How does a nanobody hold a surface that mixes greasy side chains with polar groups normally satisfied by water? This site, on a heavy metal-binding domain-containing protein from Cellvibrionales, offers a helix bearing both hydrophobic and charged residues, beside strands and loops. Burying hydrocarbon pays, but burying an unpartnered polar group costs.

Target sequence: MPFITDAQFADRTILRTIGVVQGSTVRSKSLPAELSSDHVTLPGAELVTFTADLSEARSQAVDRMKIQAFIQGANAVVSTHFNTSMIDLGATEILVYGTAVIVASPTI

Starting nanobody: QVQLVESGGGSVQAGGSLRLSCAASGSIFSDLILGWYRQAPGKQRELVAAILSSGITYYADFVKGRFTISRDNAKNTVYLQMNSLKPEDTAVYYCKAVLFVLRLSDDAGDYWGQGTQVTVSS

This is the structural model for those sequences.
Amino acid sequence: MPFITDAQFADRTILRTIGVVQGSTVRSKSLPAELSSDHVTLPGAELVTFTADLSEARSQAVDRMKIQAFIQGANAVVSTHFNTSMIDLGATEILVYGTAVIVASPTI
Amino acid sequence: QVQLVESGGGSVQAGGSLRLSCAASGSIFSDLILGWYRQAPGKQRELVAAILSSGITYYADFVKGRFTISRDNAKNTVYLQMNSLKPEDTAVYYCKAVLFVLRLSDDAGDYWGQGTQVTVSS
Repeated sequence: MPFITDAQFADRTILRTIGVVQGSTVRSKSLPAELSSDHVTLPGAELVTFTADLSEARSQAVDRMKIQAFIQGANAVVSTHFNTSMIDLGATEILVYGTAVIVASPTI
Repeated sequence: QVQLVESGGGSVQAGGSLRLSCAASGSIFSDLILGWYRQAPGKQRELVAAILSSGITYYADFVKGRFTISRDNAKNTVYLQMNSLKPEDTAVYYCKAVLFVLRLSDDAGDYWGQGTQVTVSS
């Protein structure tokens, strides 16, 4: 199931707008190995473990949104937005939302 | 074109088990969201379970804990293991796939199998 940030596809017609769909995940605080007390990191260096954890969280949130779209009979999601929020000391929410739609196949 | 073929339906006594299979052909299976729906006589078609290419699963509340959805990407096949079957599970079971294609020559939209009958007798 494709999802895009634009409101429409360049080469597909939206036949039906179904409604808003969303997926979220909340990750508890964990220190990546690069930030542990015995680790020395150069200024501006990538926090590789932290990048990997957030990338997984975004993918999980997207998958949850796609399941909601599938349940509602959609074949695509448009106008997709991501939000990252702290909800308490060290917990992070990744939210994704968009509009579930039915898009046509190209003309035969 | 994506084609879906269900198999593994049949008759079983209450408390029995069945394994449904849905073989997908014509497209690379890894990019599909796949699910099982059922329709009992006089009822609307309802979602049973779904699985993403990532392996993340969803189950309807009424089948939670009794059924397990899985996929085998090497065989382009999705399975529904149904345990502890009840007479209320009697229905035609349908496989559904959702595909969005990025090329004009490819099909897009929902793909449904023809269905397989599951009958659970007391």

Every structure and outcome here is computed rather than measured. Numbering is sequential along each chain, not by an antibody scheme. Substituted residues belong to the binder, and the residues they touch belong to the target. Each variant is made from and compared with the template, the best design so far.

Problem. The starting nanobody has no reliable pose, so its contacts are unknown. Is I33F+K96I+R103Y a predicted upgrade or downgrade?

Solution. A downgrade, so the start remains the template. Two positive charges in CDR3 give way to more hydrophobic groups, but no pose emerges to explain the result.

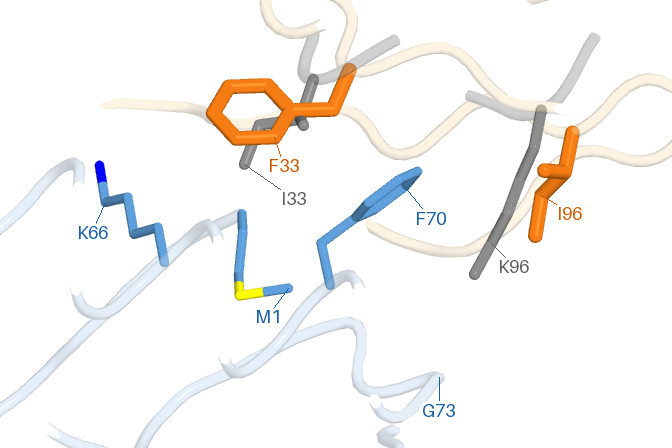
I33F and K96I near target M1, K66, F70 and G73, with old side chains gray, new ones orange and target residues blue. Here and below, any dashes link polar atoms that lie close in one sampled model; the text goes by what most predictions agree on, which may be fewer bonds.

Problem. A108 and G109, in CDR3, have no assignable contacts. If A108R+G109S were made, would it lose grip?

Solution. No, its predicted grip tightens greatly, and it becomes the template. A defined pose appears: S109 hydrogen-bonds to the target's G73 backbone and rests against N75, while R108 only grazes I102. Serine may both anchor and stiffen the loop, though neither substitution is tested alone.

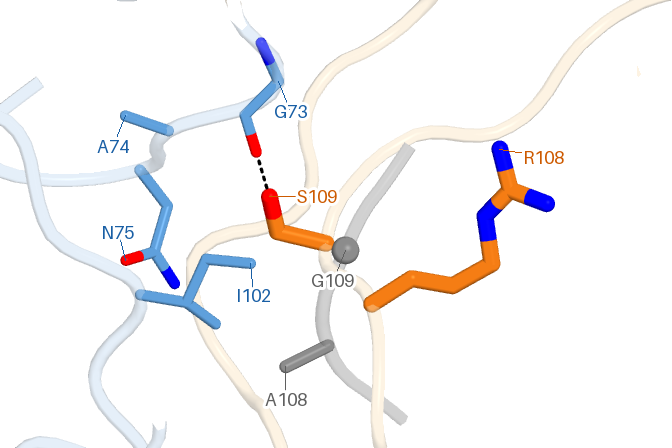
G109S and A108R near target G73, N75 and I102, with the old binder overlaid on the variant's pose.

Problem. In CDR1, I33 contacts target M1, K66 and F70, and L34 grazes F70; in CDR3, L99's backbone hydrogen-bonds to N75. Might I33Y+L34Y+L99F make a weaker binder?

Solution. Yes, much weaker by prediction. Y33 gains a bond to M1's backbone and cedes K66 to binder L52, while F99 keeps its backbone bond. Binder L52 and R103 lose target D63 and I108 respectively, so the added rings may disturb the wider fit.

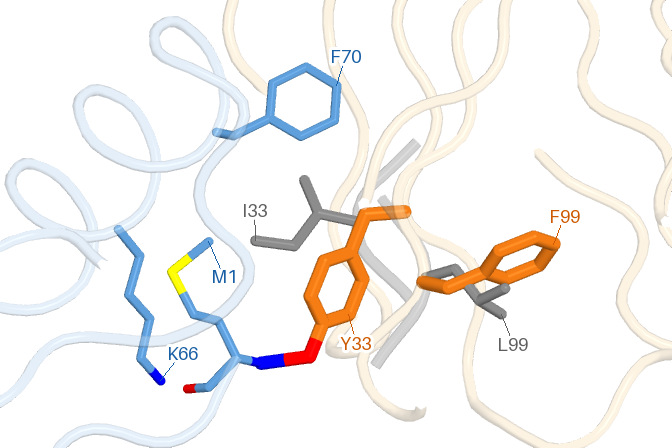
I33Y and L99F with target M1, K66 and F70.

Problem. L34 skims target F70. In CDR3, K96 hydrogen-bonds to the F70 and I71 backbone, while L102 touches A104 and pairs backbones with S105. Is L34F+K96V+L102M an upgrade or a downgrade?

Solution. A large predicted downgrade, with no dependable pose. Valine cannot replace lysine's bonds to the carbonyls at the helix end, a plausible cause among the three.

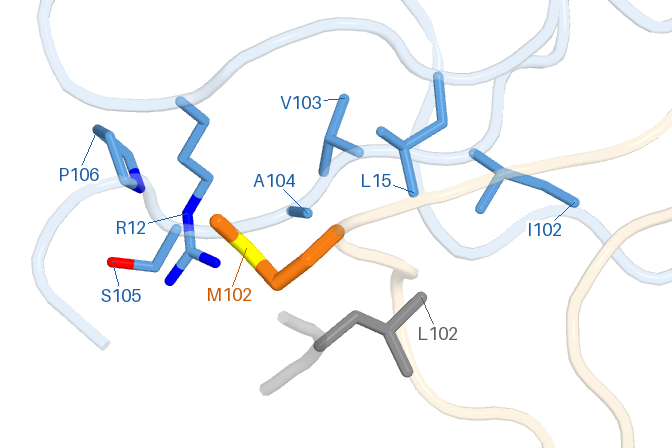
L102M near target V103, A104 and S105, overlaid on the template's pose.

Problem. I33 lies against target M1, K66 and F70, nearby G35 brushes F70, and R108 grazes I102. Would I33K+G35A+R108V lose grip?

Solution. Yes, its computed grip loosens sharply, and its placement becomes uncertain. A charge and an extra methyl group may both fit poorly beside the ring of target F70.

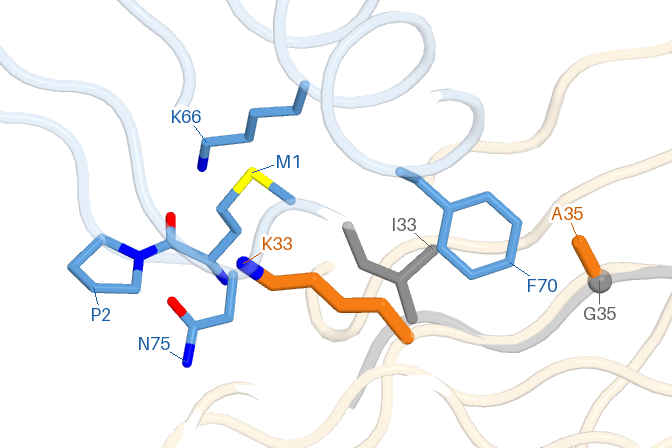
I33K and G35A near target M1, K66 and F70, overlaid on the template's pose.

Problem. Along CDR3, V98 contacts target F70 and N75, R103 contacts I108, and L104 contacts T13 and P106. Does V98L+R103W+L104S weaken binding?

Solution. Yes, predicted binding is far weaker. L98 adds target M1, but the binder shifts, W103 and S104 find no lasting partners, and binder L99 and L102 lose their backbone bonds. One extra contact apparently cannot repay unseating the loop.

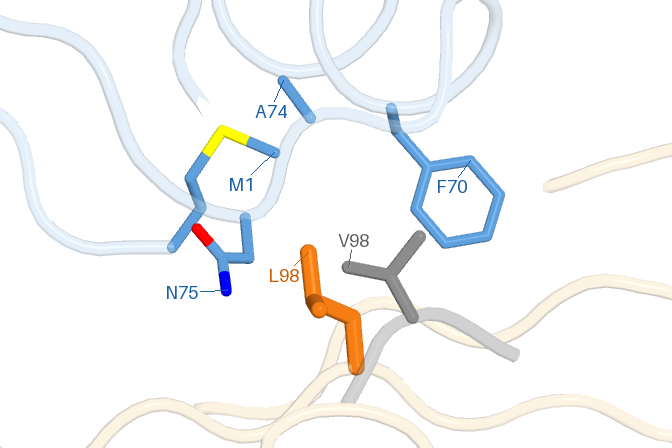
V98L with target M1, F70, A74 and N75.

Problem. S53, in CDR2, has no persistent contact, and D107, in CDR3, skims target R16 and I102. Is S53N+D107T an upgrade or a downgrade?

Solution. Neither; the prediction is a sideways move, and the template stands. N53 stays free and T107 stays peripheral, probably leaving little to gain or lose.

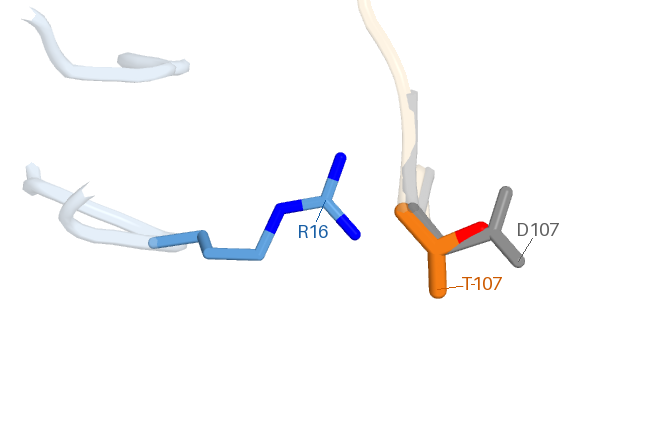
D107T beside target R16.

Problem. In CDR2, A50 meets target F70 and I56 meets D63; L104 rests on T13 and P106. Would A50L+I56Y+L104V lose grip?

Solution. Yes, its modelled grip loosens greatly, leaving no trustworthy pose. Leucine may overfill alanine's space against F70, although the other substitutions could contribute.

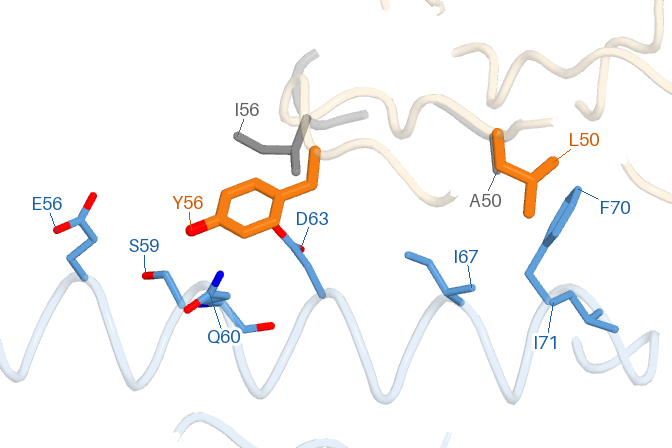
I56Y and A50L near target D63, I67, F70 and I71.

Problem. In CDR3, F100 touches target P2 and N75, S109 bonds to G73, and D110 leans on G73. Might F100Y+S109Y+D110L make a weaker binder?

Solution. Yes, a far weaker one is predicted, without a settled pose. Tyrosine retains a hydroxyl but probably holds it too far out to reproduce serine's bond.

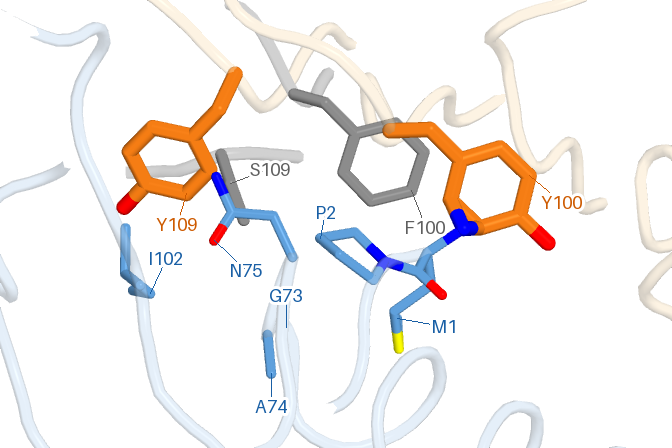
F100Y and S109Y near target M1, P2, G73 and N75.

Problem. G35 brushes target F70, F100 contacts P2 and N75, and R108 grazes I102. Is G35K+F100A+R108K an upgrade or a downgrade?

Solution. A steep predicted downgrade, with no clear placement. Lysine may crowd the space beside F70, while alanine gives up most of phenylalanine's packing surface.

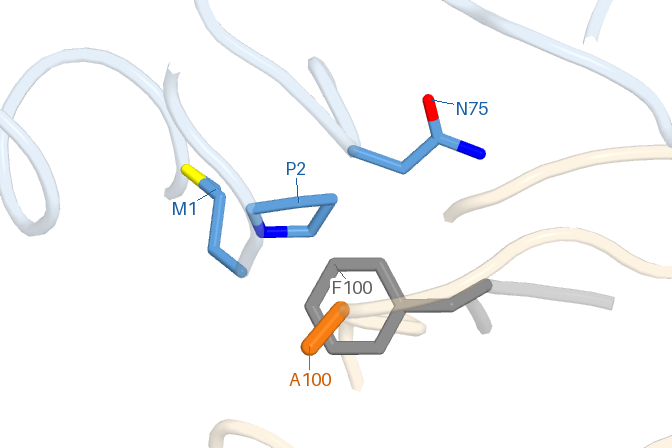
F100A near target M1, P2 and N75, overlaid on the template's pose.

Problem. R103 lies against target I108, while S109 and D110 engage G73. Would R103G+S109L+D110E lose grip?

Solution. Yes, its grip is expected to loosen. In a shifted pose, G103 is disengaged, L109 contacts target N75 and V103, and E110 bonds to N75. These and other gains seem not to offset the lost hydrogen bonds from binder S109 to G73, K96 to F70 and L99 to N75.

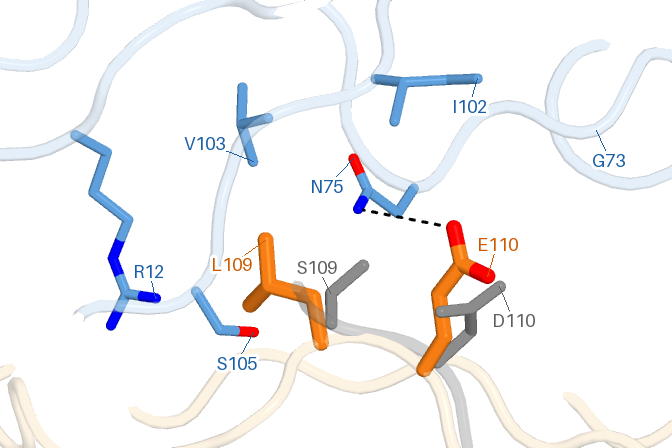
S109L and D110E near target G73, N75 and V103, with the old binder overlaid on the variant's pose.

Problem. F100 contacts target P2 and N75, R108 skims I102, and S109 bonds to G73. Does F100R+R108W+S109T weaken binding?

Solution. Yes, predicted binding weakens. R100 has no stable partner, W108 nestles among target P2, F9, R12, A76 and V103, and T109 bonds to S105 instead. The binder moves, losing its L99 backbone bond and L102's contact with target A104, which may outweigh the new packing.

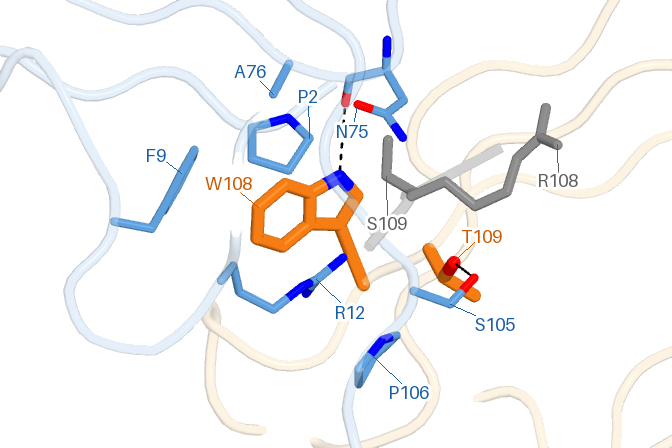
R108W and S109T near target P2, F9, R12 and S105, with the old binder overlaid on the variant's pose.

Problem. I56 touches target D63, F100 touches P2 and N75, and D106, in CDR3, grazes L15. Is I56W+F100L+D106E an upgrade or a downgrade?

Solution. A predicted upgrade, and all three substitutions enter the template. W56 spans target D63 and I67, L100 turns to M1, and E106 remains marginal. Binder L52 and L102 add target K66 and V103 respectively. Broader coverage of the helix and leucine's fit against methionine may both help.

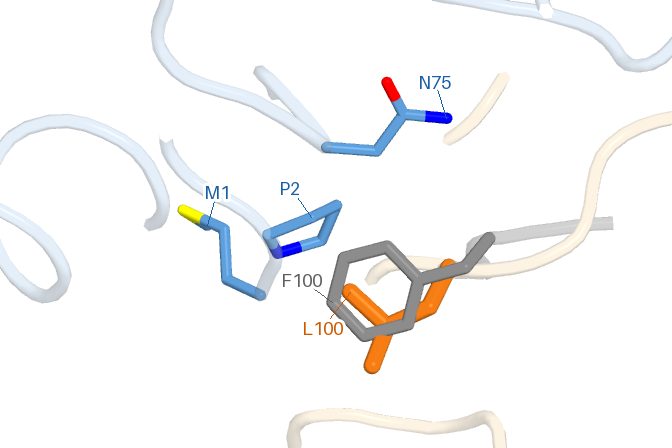
F100L with target M1, P2 and N75.

Problem. G35 brushes target F70, K96 bonds to the F70 and I71 backbone, and L100 contacts M1. Would G35S+K96E+L100P lose grip?

Solution. Yes, its computed grip loosens severely, and no reliable pose remains. Glutamate cannot donate lysine's hydrogen bonds and may repel the carbonyl oxygens; proline could also distort CDR3.

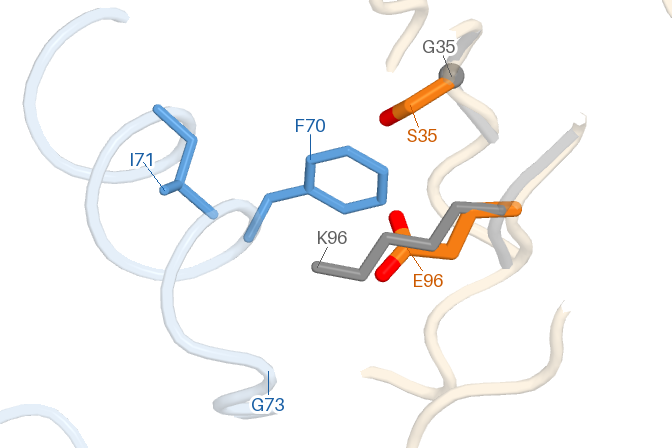
K96E and G35S near target F70, I71 and G73, overlaid on the template's pose.

Problem. L99's backbone bonds to target N75, L102 lies along V103, A104 and S105, and E106 skims L15. Might L99T+L102F+E106Q make a weaker binder?

Solution. Yes, far weaker in the prediction. The pose changes: T99 pairs backbones with target M1, F102 sits among P2, F9, R12 and V103, and Q106 remains peripheral. Binder K96 loses both bonds to the helix, suggesting that the new packing comes at an anchor's expense.

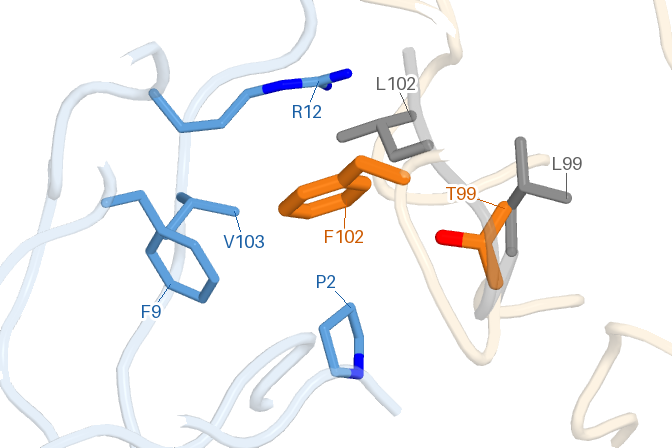
L102F and L99T near target P2, F9, R12 and V103, with the old binder overlaid on the variant's pose.

Problem. I33 contacts target M1 and F70, Y58 in CDR2 contacts I67, and L102 lines V103 through S105. Is I33M+Y58L+L102M an upgrade or a downgrade?

Solution. A large predicted downgrade, with the pose unresolved. All three replacements are hydrophobic, so shape probably matters as well as greasiness.

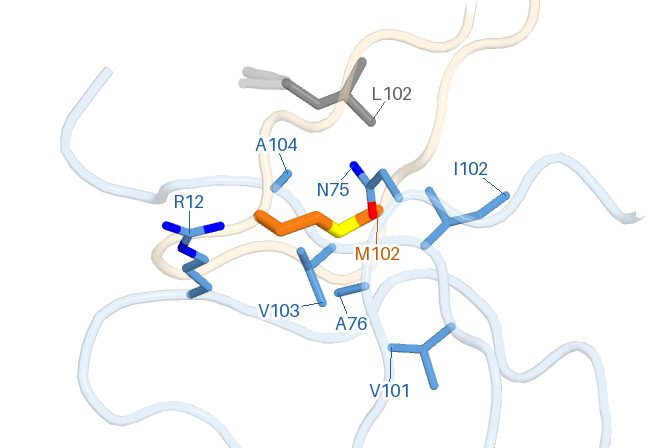
L102M near target I102, V103 and A104, overlaid on the template's pose.

Problem. W56 covers target D63 and I67; S109 bonds to G73 and touches N75. Would the double reversion W56I+S109G lose grip?

Solution. Yes, its predicted grip loosens greatly. I56 retains only D63, G109 disengages, and binder D110 loses G73. Because an earlier template holds its pose with I56, the size of the fall suggests that serine matters, without isolating it.

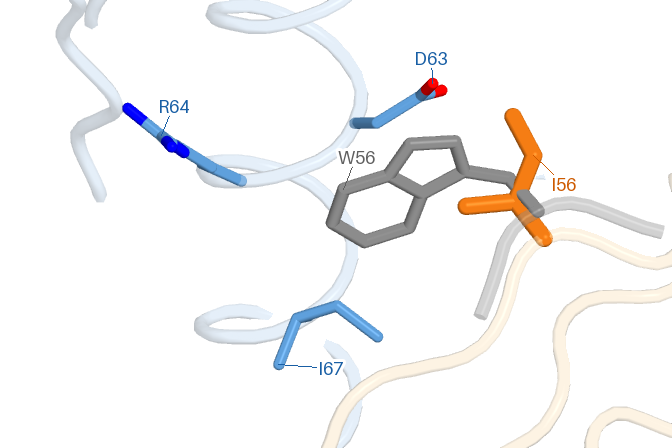
W56I beside target D63, R64 and I67.

Problem. L100 rests against target M1, and S109 against G73 and N75. Does L100Q+S109Y weaken binding?

Solution. Yes, modelled binding is much weaker, with no credible pose. Both variants carrying Y109 fare this way, consistent with crowding, though polar glutamine may also suit M1 less well.

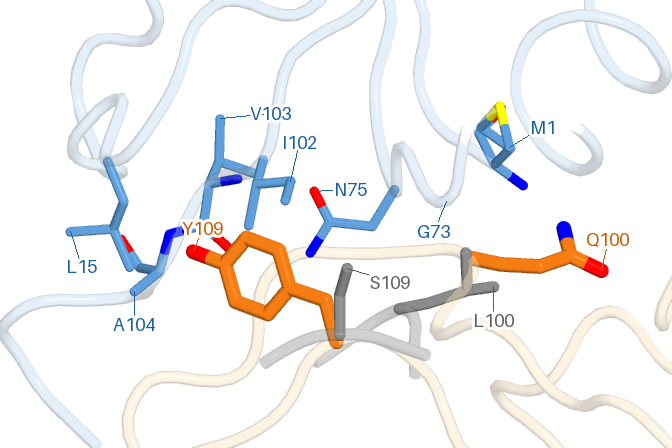
S109Y and L100Q near target M1, G73 and N75, overlaid on the template's pose.

Problem. S53 now brushes target M1, while its neighbor S54 and D107 have no lasting contacts. Is S53N+S54T+D107T an upgrade or a downgrade?

Solution. A predicted upgrade, and the new template. N53 hydrogen-bonds to M1's backbone, while neither threonine engages the target. Binder W56 gains a bond to target D63, and V98 reaches G73. Since S53N+D107T is neutral on the earlier template, the gain may depend on S54T, the intervening substitutions, or both.

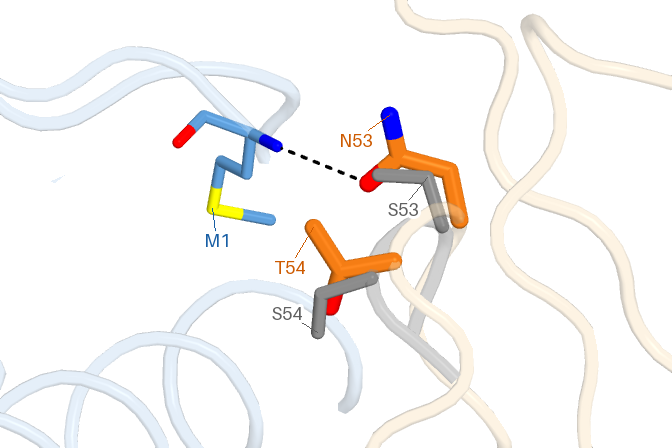
S53N and S54T beside target M1.

The best design overall carries S53N+S54T+I56W+F100L+D106E+D107T+A108R+G109S. It has a confidently modelled interface and is predicted to bind far better than the start.

Final sequence: QVQLVESGGGSVQAGGSLRLSCAASGSIFSDLILGWYRQAPGKQRELVAAILNTGWTYYADFVKGRFTISRDNAKNTVYLQMNSLKPEDTAVYYCKAVLLVLRLSETRSDYWGQGTQVTVSS

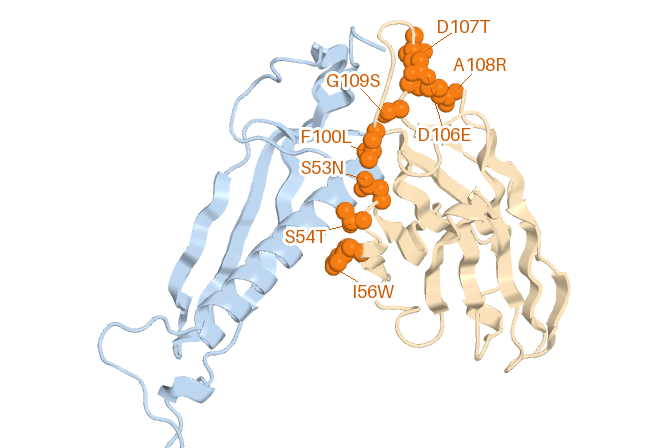
The final complex, with the target pale blue, the binder pale orange and side chains that differ from the start as orange spheres.

The predictions favor a fitted hydrophobic surface over the target's helix. Binder I33, Y37, A50 and V98 surround target F70, binder L47 meets I71, and binder L52, W56 and Y58 cover I67. Along CDR3, they favor leucines at 100, 102 and 104, against target M1, A104 and P106 respectively, with R103 against target I108.

They also favor hydrogen-bond donors that reach the target's backbone: lysine at 96 for F70 and I71, a small serine at 109 for G73 and, in the final setting, asparagine at 53 for M1. The binder's own backbone at 99 and 102 bonds to target N75 and S105.

Because substitutions come in groups, these preferences remain inferences. The predictions disfavor variants that remove K96, replace S109, enlarge G35 or A50, or put rings or charge at 33. Above all, they disfavor new packing that pulls CDR3 away from its existing hydrogen bonds.